The site on the bacteriophage lambda head decoration protein D from Cetobacterium posed a problem of mixed chemistry. Its strands, loops and short helices presented aliphatic and aromatic side chains among charges of both signs and exposed backbone groups. An antibody Fv had to cover the nonpolar surface without leaving the polar groups buried and unpaired.

Target sequence (possibly one domain of the protein): MDKTLKTDNLFNGYIAPRVVKGVEVEAGTYLRGTAIGEVAGTFKQIGESTYEATTLYGIVANDVTLASKGKVEVYLSGEFNKEALNVKSGANVNDLVIPGRKIGIFIS

Starting Fv: VH: QVQLVQSGAEVKKPGSSVKVSCKASGGSLSDYAVSWVRQAPGQGLEWMGGINRKHGMLNYAQKFQGRVTITADESTSTAYMELSSLRSEDTAVYYCARSPREIPFEYLPYWGRGTLVTVSS VL: DIQMTQSPSTLSASVGDRVTITCRASEGIKYQLAWYQQKPGKAPKLLIYKADFLQSGVPSRFSGSRSGTEFTLTISSLQPDDFATYYCQQFYGFLYTFGGGTKVEIK

Predicted starting complex, target first:
């Protein structure tokens, strides 16, 4: 496995083939490494109301700023550096570890 | 690309044990999740257990707990499944399957061809 | 253990038919579901992963969907190569389970 160009600290080790999905989110700024939750088909940042760590769905792949509702790409699996993940104020990245393991998102 | 090569068919007597091997051709197996799945004649697929050494994970289906042992040899890229106290109901094709990535709890894109184990008196 | 209830167990269809196979999980499994095709004497072949992603090399007439804990495999126009047995499999958490299978037969 060859190391690819890496401009940040999101992944632990080599970048493996990815499972990536575009999901519709509200207007806002979404940084690479932002944790996204899913509740009843609606996607929001972990730490928003009702979007606790157990709703974890994916990790934002690329920085994007949306003026209105739009798509962001999220990784659905992988090994991630805990220090590079983001959640909203009032949530804790450490709470993502167990829910993440259940869906193939390993945080360390 | 990834080929999983399994050991050959076996005929066993009730009460004995069988150990089936699964080796990756042209790649590593030790860092990936490996699952064992069996299929009795005319029956469905049944997950027996799986191992991922990189993450220290070893899980068995409750039905096989106590009779199945799954191991992996890092140096030879070979996984093993041993089933003890064999009964005629254990007659089945035994498959190994590998995860797409070096993480557990994944779908299974790569399968061995299966190993027929026949348990007869 | 998470039980996967797959239906129907057997389905008779003609070439060109739209075929729908359903799996229901006994509890929430998010999108952690795969669909496999198996022909006699062969290992299972992955068709769909994470509920609705088509595996490379699989024809586009295959699709998957999710509604809550109910998952559907659809073959939009059945072809001769599609007469086989289909299995769903959940991979949520530490234990995997397969559905009971659906044999798709020539009507």
């Amino acid at each position: 496995m060859d190391k690819t160009l890496k401009t940040d600290n999101l992944f632990n080790g080599y970048i493996a083939p990815r499972v990536v999905k575009g999901v519709e989110v509200e207007a806002g700024t979404y940084l690479r490494g932002t944790a996204i939750g899913e509740v009843a088909g609606t996607f929001k940042q972990i730490g928003e109301s009702t979007y606790e760590a157990t709703t974890l769905y994916g990790i934002v792949a690329n920085d994007v700023t949306l003026a209105s509702k739009g798509k962001v790409e999220v990784y659905l699996s992988g090994e991630f550096n805990k220090e590079a993940l983001n959640v909203k104020s009032g949530a804790n990245v450490n709470d993502l570890v167990i829910p993440g393991r259940k869906i193939g998102i390993f945080i360390s | 690309q990834v080929q999983l090569v399994q050991s050959g068919a076996e005929v066993k007597k009730p009460g004995s044990s069988v150990k089936v091997s699964c080796k990756a051709s042209g790649g590593s197996l030790s860092d990936y999740a490996v699952s064992w799945v069996r299929q009795a004649p005319g029956q469905g697929l049944e997950w027996m257990g799986g191992i991922n050494r990189k993450h220290g994970m070893l899980n068995y289906a409750q039905k096989f707990q106590g009779r199945v042992t799954i191991t992996a040899d890092e140096s030879t890229s070979t996984a093993y499944m041993e089933l003890s106290s064999l009964r005629s109901e254990d007659t089945a094709v035994y498959y190994c399957a590998r995860s797409p990535r070096e993480i557990p709890f994944e779908y299974l894109p790569y399968w061995g061809r299966g190993t027929l184990v026949t348990v007869s008196s | 253990d998470i039980q996967m209830t797959q239906s129907p167990s057997t389905l008779s269809a003609s070439v060109g038919d739209r075929v729908t196979i359903t799996c229901r999980a006994s509890e929430g499994i998010k999108y952690q579901l795969a669909w496999y095709q198996q022909k006699p004497g062969k290992a299972p072949k992955l068709l769909i992963y994470k509920a609705d992603f088509l595996q490379s090399g699989v024809p586009s007439r295959f699709s998957g969907s999710r509604s809550g804990t109910e998952f559907t495999l659809t073959i939009s126009s059945l072809q001769p190569d599609d007469f086989a047995t289909y299995y769903c499999q959940q991979f949520y958490g530490f234990l995997y389970t397969f559905g009971g299978g659906t044999k798709v037969e020539i009507k």

All structures and outcomes reported here were computed, so they are plausible predictions that no experiment has checked. Heavy- and light-chain residues carry the prefixes H: and L: and are numbered sequentially along each chain; residues without a prefix belong to the target.

In the starting model, the heavy chain gathered around F106 and E79, while the light chain covered V19, L76, Y57 and I103. Salt bridges joined H:K54 to E79, L:D52 to K21 and L:R66 to E38. This design was the first running best.

## Trial 1

The CDR-L1 mutations L:K30P and L:Q32R were predicted to be strongly deleterious. Both original residues had rested against I103, with L:K30 hydrogen-bonding to the backbone of T54 and L:Q32 to that of I103. The variant could not be placed reliably on the target. Proline cannot donate a hydrogen bond, and arginine would have brought a positive charge near K102, so either may have contributed. The starting design was kept.

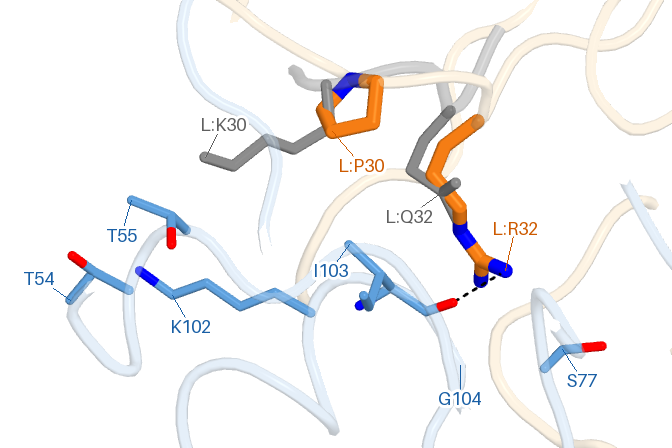
L:Q32R and L:K30P near target T54, T55, K102 and I103, with old side chains in gray, new ones in orange and target residues in blue. The close-ups each come from a single predicted structure, whose polar contacts are dashed; the text follows the consensus of the predictions, so the two can differ.

## Trial 2

Combining H:R101T, L:Y31H and L:F53W gave a large predicted loss, and the mutations were dropped. H:R101 in CDR-H3 had only grazed P17, V19 and S77, but L:Y31 had leaned on Y57, and L:F53 in CDR-L2 had covered V19, V20, K21 and L76. No dependable binding mode emerged. The bulkier indole may have fitted that patch poorly, although its effect was not isolated.

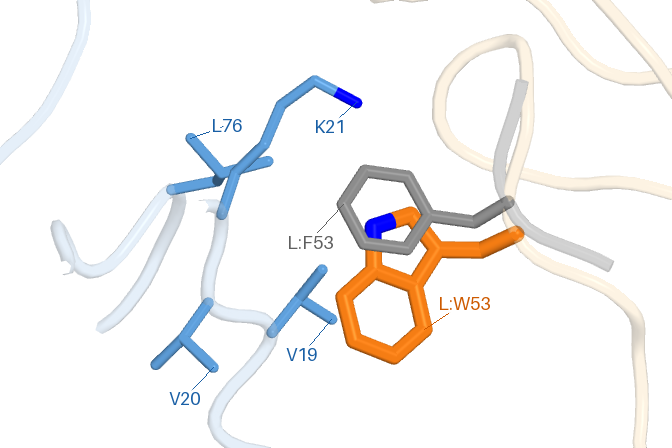
L:F53W beside target V19, V20, K21 and L76.

## Trial 3

H:H55N, H:I103L and L:F53N were together predicted to be harmful. H:H55 in CDR-H2 had lain against E79 and F106, whereas asparagine made no lasting contact. H:I103 in CDR-H3 had met E79, G104 and F106, but leucine met S77 instead. L:N53 merely brushed K21 and L76. New contacts from H:E102 to Y14 and A16, and from L:Y31 to E38, apparently did not make up for removing rings from nonpolar patches. The running best was unchanged.

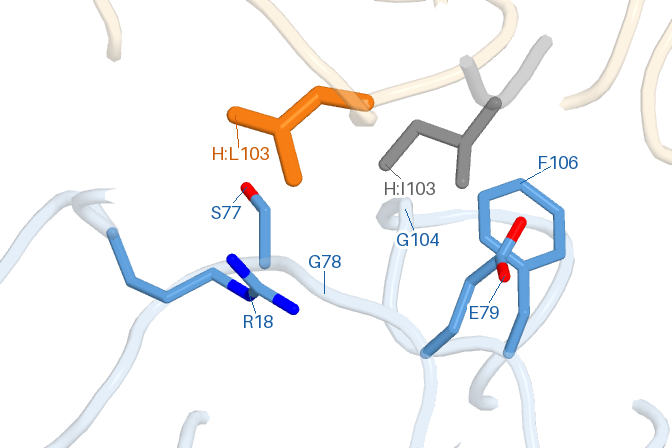
H:I103L among target S77, E79, G104 and F106.

## Trial 4

A variant carrying H:H55N, H:R101H and the framework mutation L:Y49I showed a large predicted loss and was discarded. The mutations removed the imidazole at E79 and F106, the arginine skirting P17, V19 and S77, and the tyrosine resting on V19. The resulting complex was too uncertain for new contacts to be read or a cause assigned.

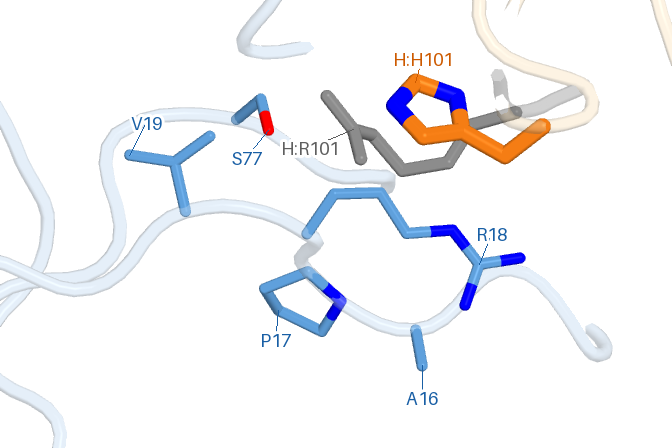
H:R101H near target P17, R18, V19 and S77.

## Trial 5

H:E102G with L:Q32L was predicted to be deleterious. H:E102 in CDR-H3 had been marginal at E79, and glycine was similarly marginal at Y14 and A16. L:L32 kept the nonpolar contact with I103 but could not reproduce the glutamine's hydrogen bond to its backbone. L:K50 also lost its bond to that backbone, while the main chain of H:H55 gained one to R101. Poorer pairing of the I103 backbone or a more flexible CDR-H3 could have been responsible. Neither mutation was retained.

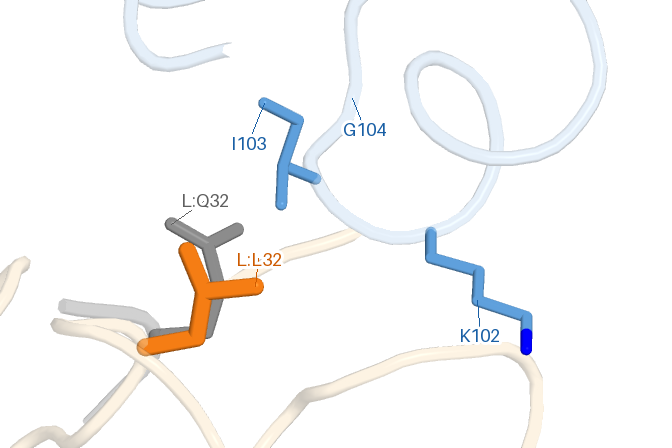
L:Q32L beside target K102, I103 and G104.

## Trial 6

The set H:K54R, H:F105E and L:Q32N produced a predicted loss, leaving the starting design in place. H:R54 in CDR-H2 preserved the salt bridge to E79 and also lay against that residue. H:F105 in CDR-H3 had contacted F106, but glutamate hydrogen-bonded to S77 instead. The shorter L:N32 still touched I103 without bonding to its backbone, and the Fv shifted on the target. Trading an aromatic contact for a carboxylate in the neighborhood of E79 was a plausible cost.

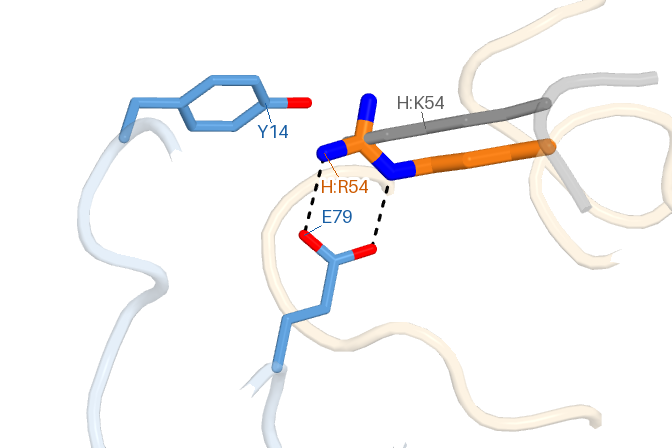
H:K54R with target Y14 and E79.

## Trial 7

H:D31N, H:P109A and L:F91Q were jointly predicted to be beneficial, and all three entered the running best. In CDR-H1, H:N31 brushed Y14, where aspartate had made no stable contact. Neither H:P109 nor H:A109 in CDR-H3 engaged the target, and L:Q91 in CDR-L3 grazed K102 as phenylalanine had.

The clearer changes occurred elsewhere. The main chain of H:H55 hydrogen-bonded to R101, H:M57 settled against R101 and L:Y31 reached E38, while L:K50 lost its contact with L76. The mutated residues' own contacts did not explain the gain, which may have come from a reseating of the loops.

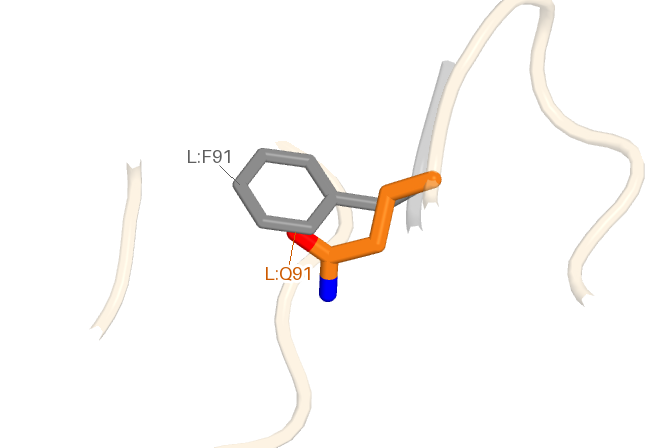
L:F91Q, with no target residue close enough to be drawn.

## Trial 8

H:N52F together with L:Q32M gave a predicted gain, and both were carried forward. H:N52 in CDR-H2 had made no persistent contact, whereas phenylalanine reached F106. L:Q32 by then made only a nonpolar contact with I103, which methionine maintained. Nearby, L:K30 gained a hydrogen bond to the backbone of L56, and L:Y31 left E38 and bonded to the backbones of Y57 and L76.

The added ring probably covered F106 more fully, and the flexible, unbranched methionine may have let CDR-L1 sit closer. The two contributions could not be separated.

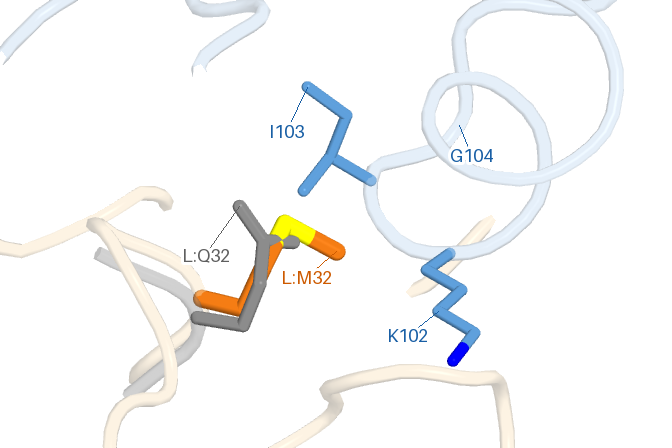
L:Q32M beside target K102, I103 and G104.

## Trial 9

Against the new running best, H:K54R, H:I103F and L:D52Q were predicted to be very harmful and were rejected. Arginine again kept the E79 salt bridge, and it also touched Y14. H:I103 had by now only skimmed R18 and V19, and phenylalanine made firmer contact with V19. However, the neutral L:Q52 in CDR-L2 gave up the salt bridge to K21. The hydrogen bonds from L:K30 to L56 and from L:K50 to I103 disappeared, as did the contact of L:Y31 with I103. Loss of the charge pair, or extra bulk in CDR-H3, may have loosened the light chain.

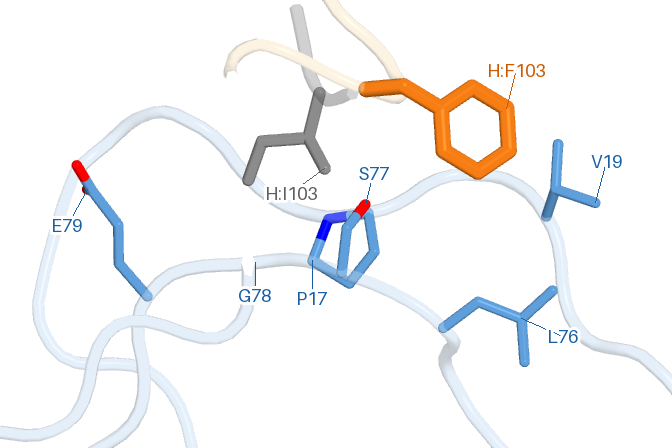
H:I103F near target P17, V19, L76, S77 and E79.

## Trial 10

The conservative mutations H:E102D and L:F53Y, combined with L:Y31D, led to a predicted loss and were not kept. H:D102 remained peripheral at I15 and R18. L:D31 formed a salt bridge with K21 and a hydrogen bond with Y57, but lacked the tyrosine's backbone bonds to Y57 and L76 and its coverage of L76 and I103. L:Y53 bonded to the backbones of V20 and K21 yet no longer reached L76. H:P104 gained contact with F106, and L:K30 lost its bond to L56. The new polar interactions seemed a poor exchange for leaving L76 less covered.

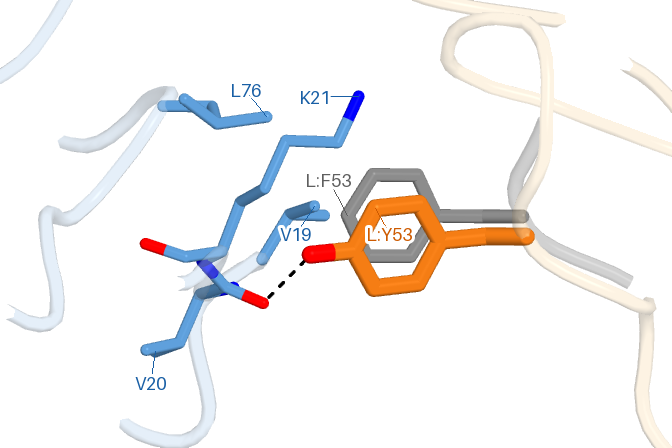
L:F53Y beside target V19, V20, K21 and L76.

## Trial 11

H:I103M paired with L:Q91K was predicted to be highly deleterious, so the running best stood. Methionine rested on V19, which isoleucine had only skimmed, and L:K91 grazed K102 as glutamine had. H:K54 drew closer to E79 and L:Y49 to V19, but L:K30 and L:Y31 both lost contact with I103. Repulsion between L:K91 and K102 was possible. As in trial 9, a larger residue at H:103 gained V19 while CDR-L1 lost some of its hold on I103.

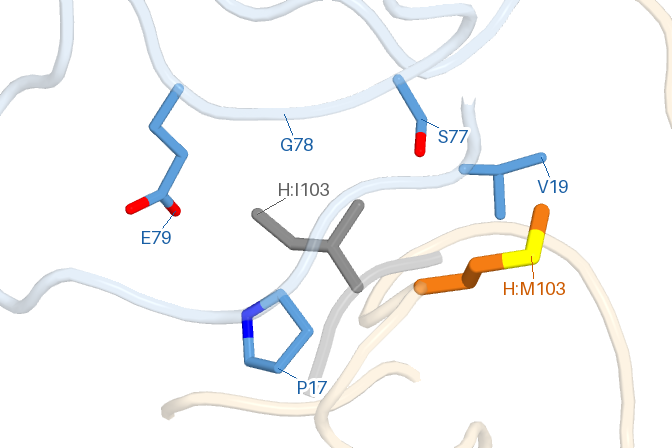
H:I103M near target P17, V19, S77 and E79.

## Trial 12

The double mutation L:F53L and L:Y92L was predicted to be harmful and was set aside. L:L53 retained only glancing contact with V19 and L76 from the broad patch under the phenyl ring. In CDR-L3, L:Y92 had spanned K102 and I103, whereas leucine reached K102 alone. L:Y49 gained contact with V19, and L:K30 lost I103. Hydrophobicity alone appeared insufficient at one or both positions, where a flat ring covered more surface.

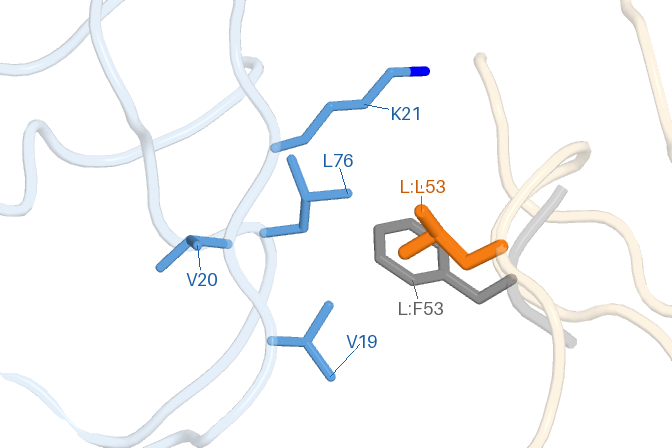
L:F53L beside target V19, V20, K21 and L76.

## Trial 13

L:K30W with L:F94N brought a large predicted loss, and neither was adopted. L:K30 had hydrogen-bonded to the backbones of T54 and L56 while lying against I103; L:F94 in CDR-L3 had no consistent target contact. The variant adopted no credible pose, like the one carrying L:K30P. Neither replacement offered lysine's slender chain and terminal amine, although an effect of L:F94N on loop shape remained possible.

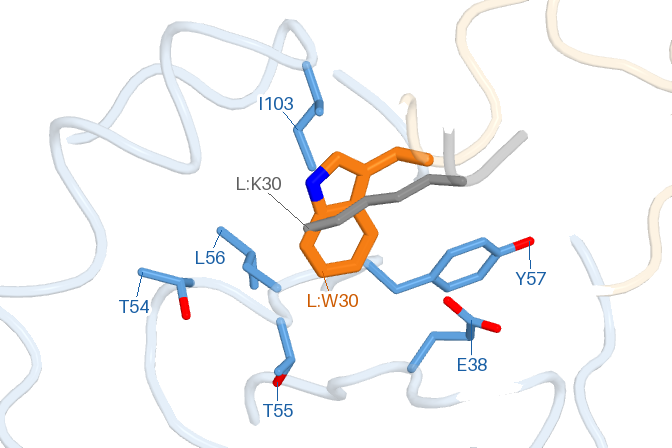
L:K30W near target T54, T55, L56, Y57 and I103.

## Trial 14

L:Y31G, L:Y49H and L:F53G were predicted to be severely deleterious, and the running best was retained. Neither glycine held any contact, so the coverage of V19, V20, K21, Y57, L76 and I103 by these positions vanished, along with the backbone bonds made by L:Y31. L:K30 also lost its bond to L56. L:H49 brushed V19 as tyrosine had, which suggested that the two missing rings accounted for most of the loss.

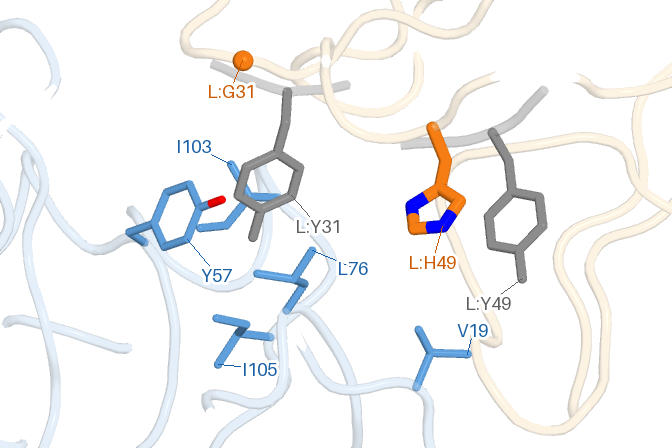
L:Y31G and L:Y49H near target V19, Y57, L76 and I103.

## Trial 15

The combination of H:F105I, L:Y49F and L:Y92R resulted in a large predicted loss and was not carried forward. H:F105 had lain against E79 and F106, and L:Y92 against K102 and I103, while L:Y49 had scarcely reached V19. The variant's position on the target could not be established. Losing rings on both sides of the interface, and placing arginine next to K102, were likely but unseparated causes.

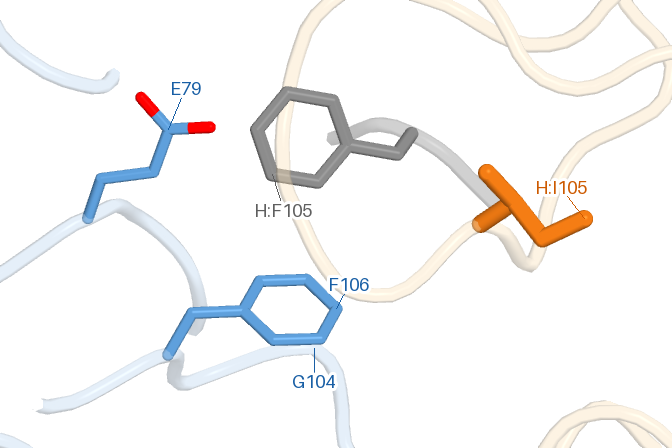
H:F105I near target E79, G104 and F106, with the variant superimposed on the earlier design's pose.

## The overall best design

The best design was that of trial 8, which differed from the start by H:D31N, H:N52F, H:P109A, L:Q32M and L:F91Q. It represented a large predicted gain over the start, and its interface was modelled with confidence.

Final Fv: VH: QVQLVQSGAEVKKPGSSVKVSCKASGGSLSNYAVSWVRQAPGQGLEWMGGIFRKHGMLNYAQKFQGRVTITADESTSTAYMELSSLRSEDTAVYYCARSPREIPFEYLAYWGRGTLVTVSS VL: DIQMTQSPSTLSASVGDRVTITCRASEGIKYMLAWYQQKPGKAPKLLIYKADFLQSGVPSRFSGSRSGTEFTLTISSLQPDDFATYYCQQQYGFLYTFGGGTKVEIK

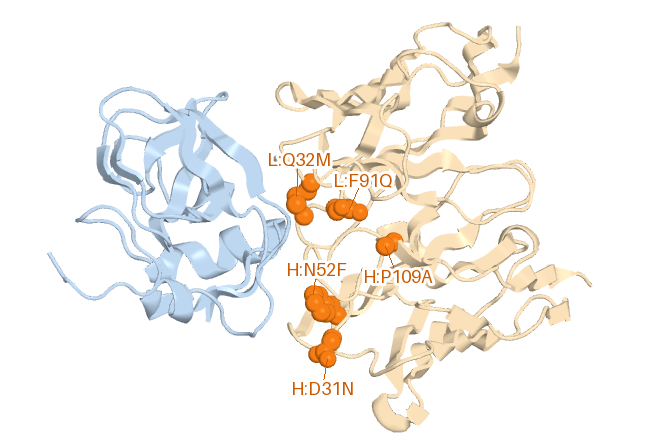
The final complex, with the target in pale blue, the Fv in pale orange and side chains that differ from the start as orange spheres.

## What the target favored

The predictions favored broad coverage of the nonpolar patches, largely by rings. H:F52, H:H55, H:M57 and H:F105 surrounded F106, with H:H55 also hydrogen-bonding to E79 and R101. L:F53 spanned V19, V20, K21 and L76. L:Y31 covered Y57 and L76 and joined L:K30, L:M32 and L:Y92 around I103. At L:32, only methionine appeared in an improved design, so nonpolar character alone was no guarantee.

They also favored donors for the exposed target backbone: L:K30 for T54 and L56, L:Y31 for Y57 and L76, and L:K50 for L76 and I103. The main chain of L:G93 paired with that of K102. Complementary charges completed the interface, with H:K54 at E79, L:D52 at K21 and L:R66 at E38.

The predictions argued against replacing the interface rings with smaller or charged residues, replacing L:K30, neutralizing L:D52, enlarging H:I103 or adding positive charge near K102. New polar contacts did not rescue variants that gave up aromatic coverage. Because every trial combined mutations, these preferences remained inferences from recurring patterns.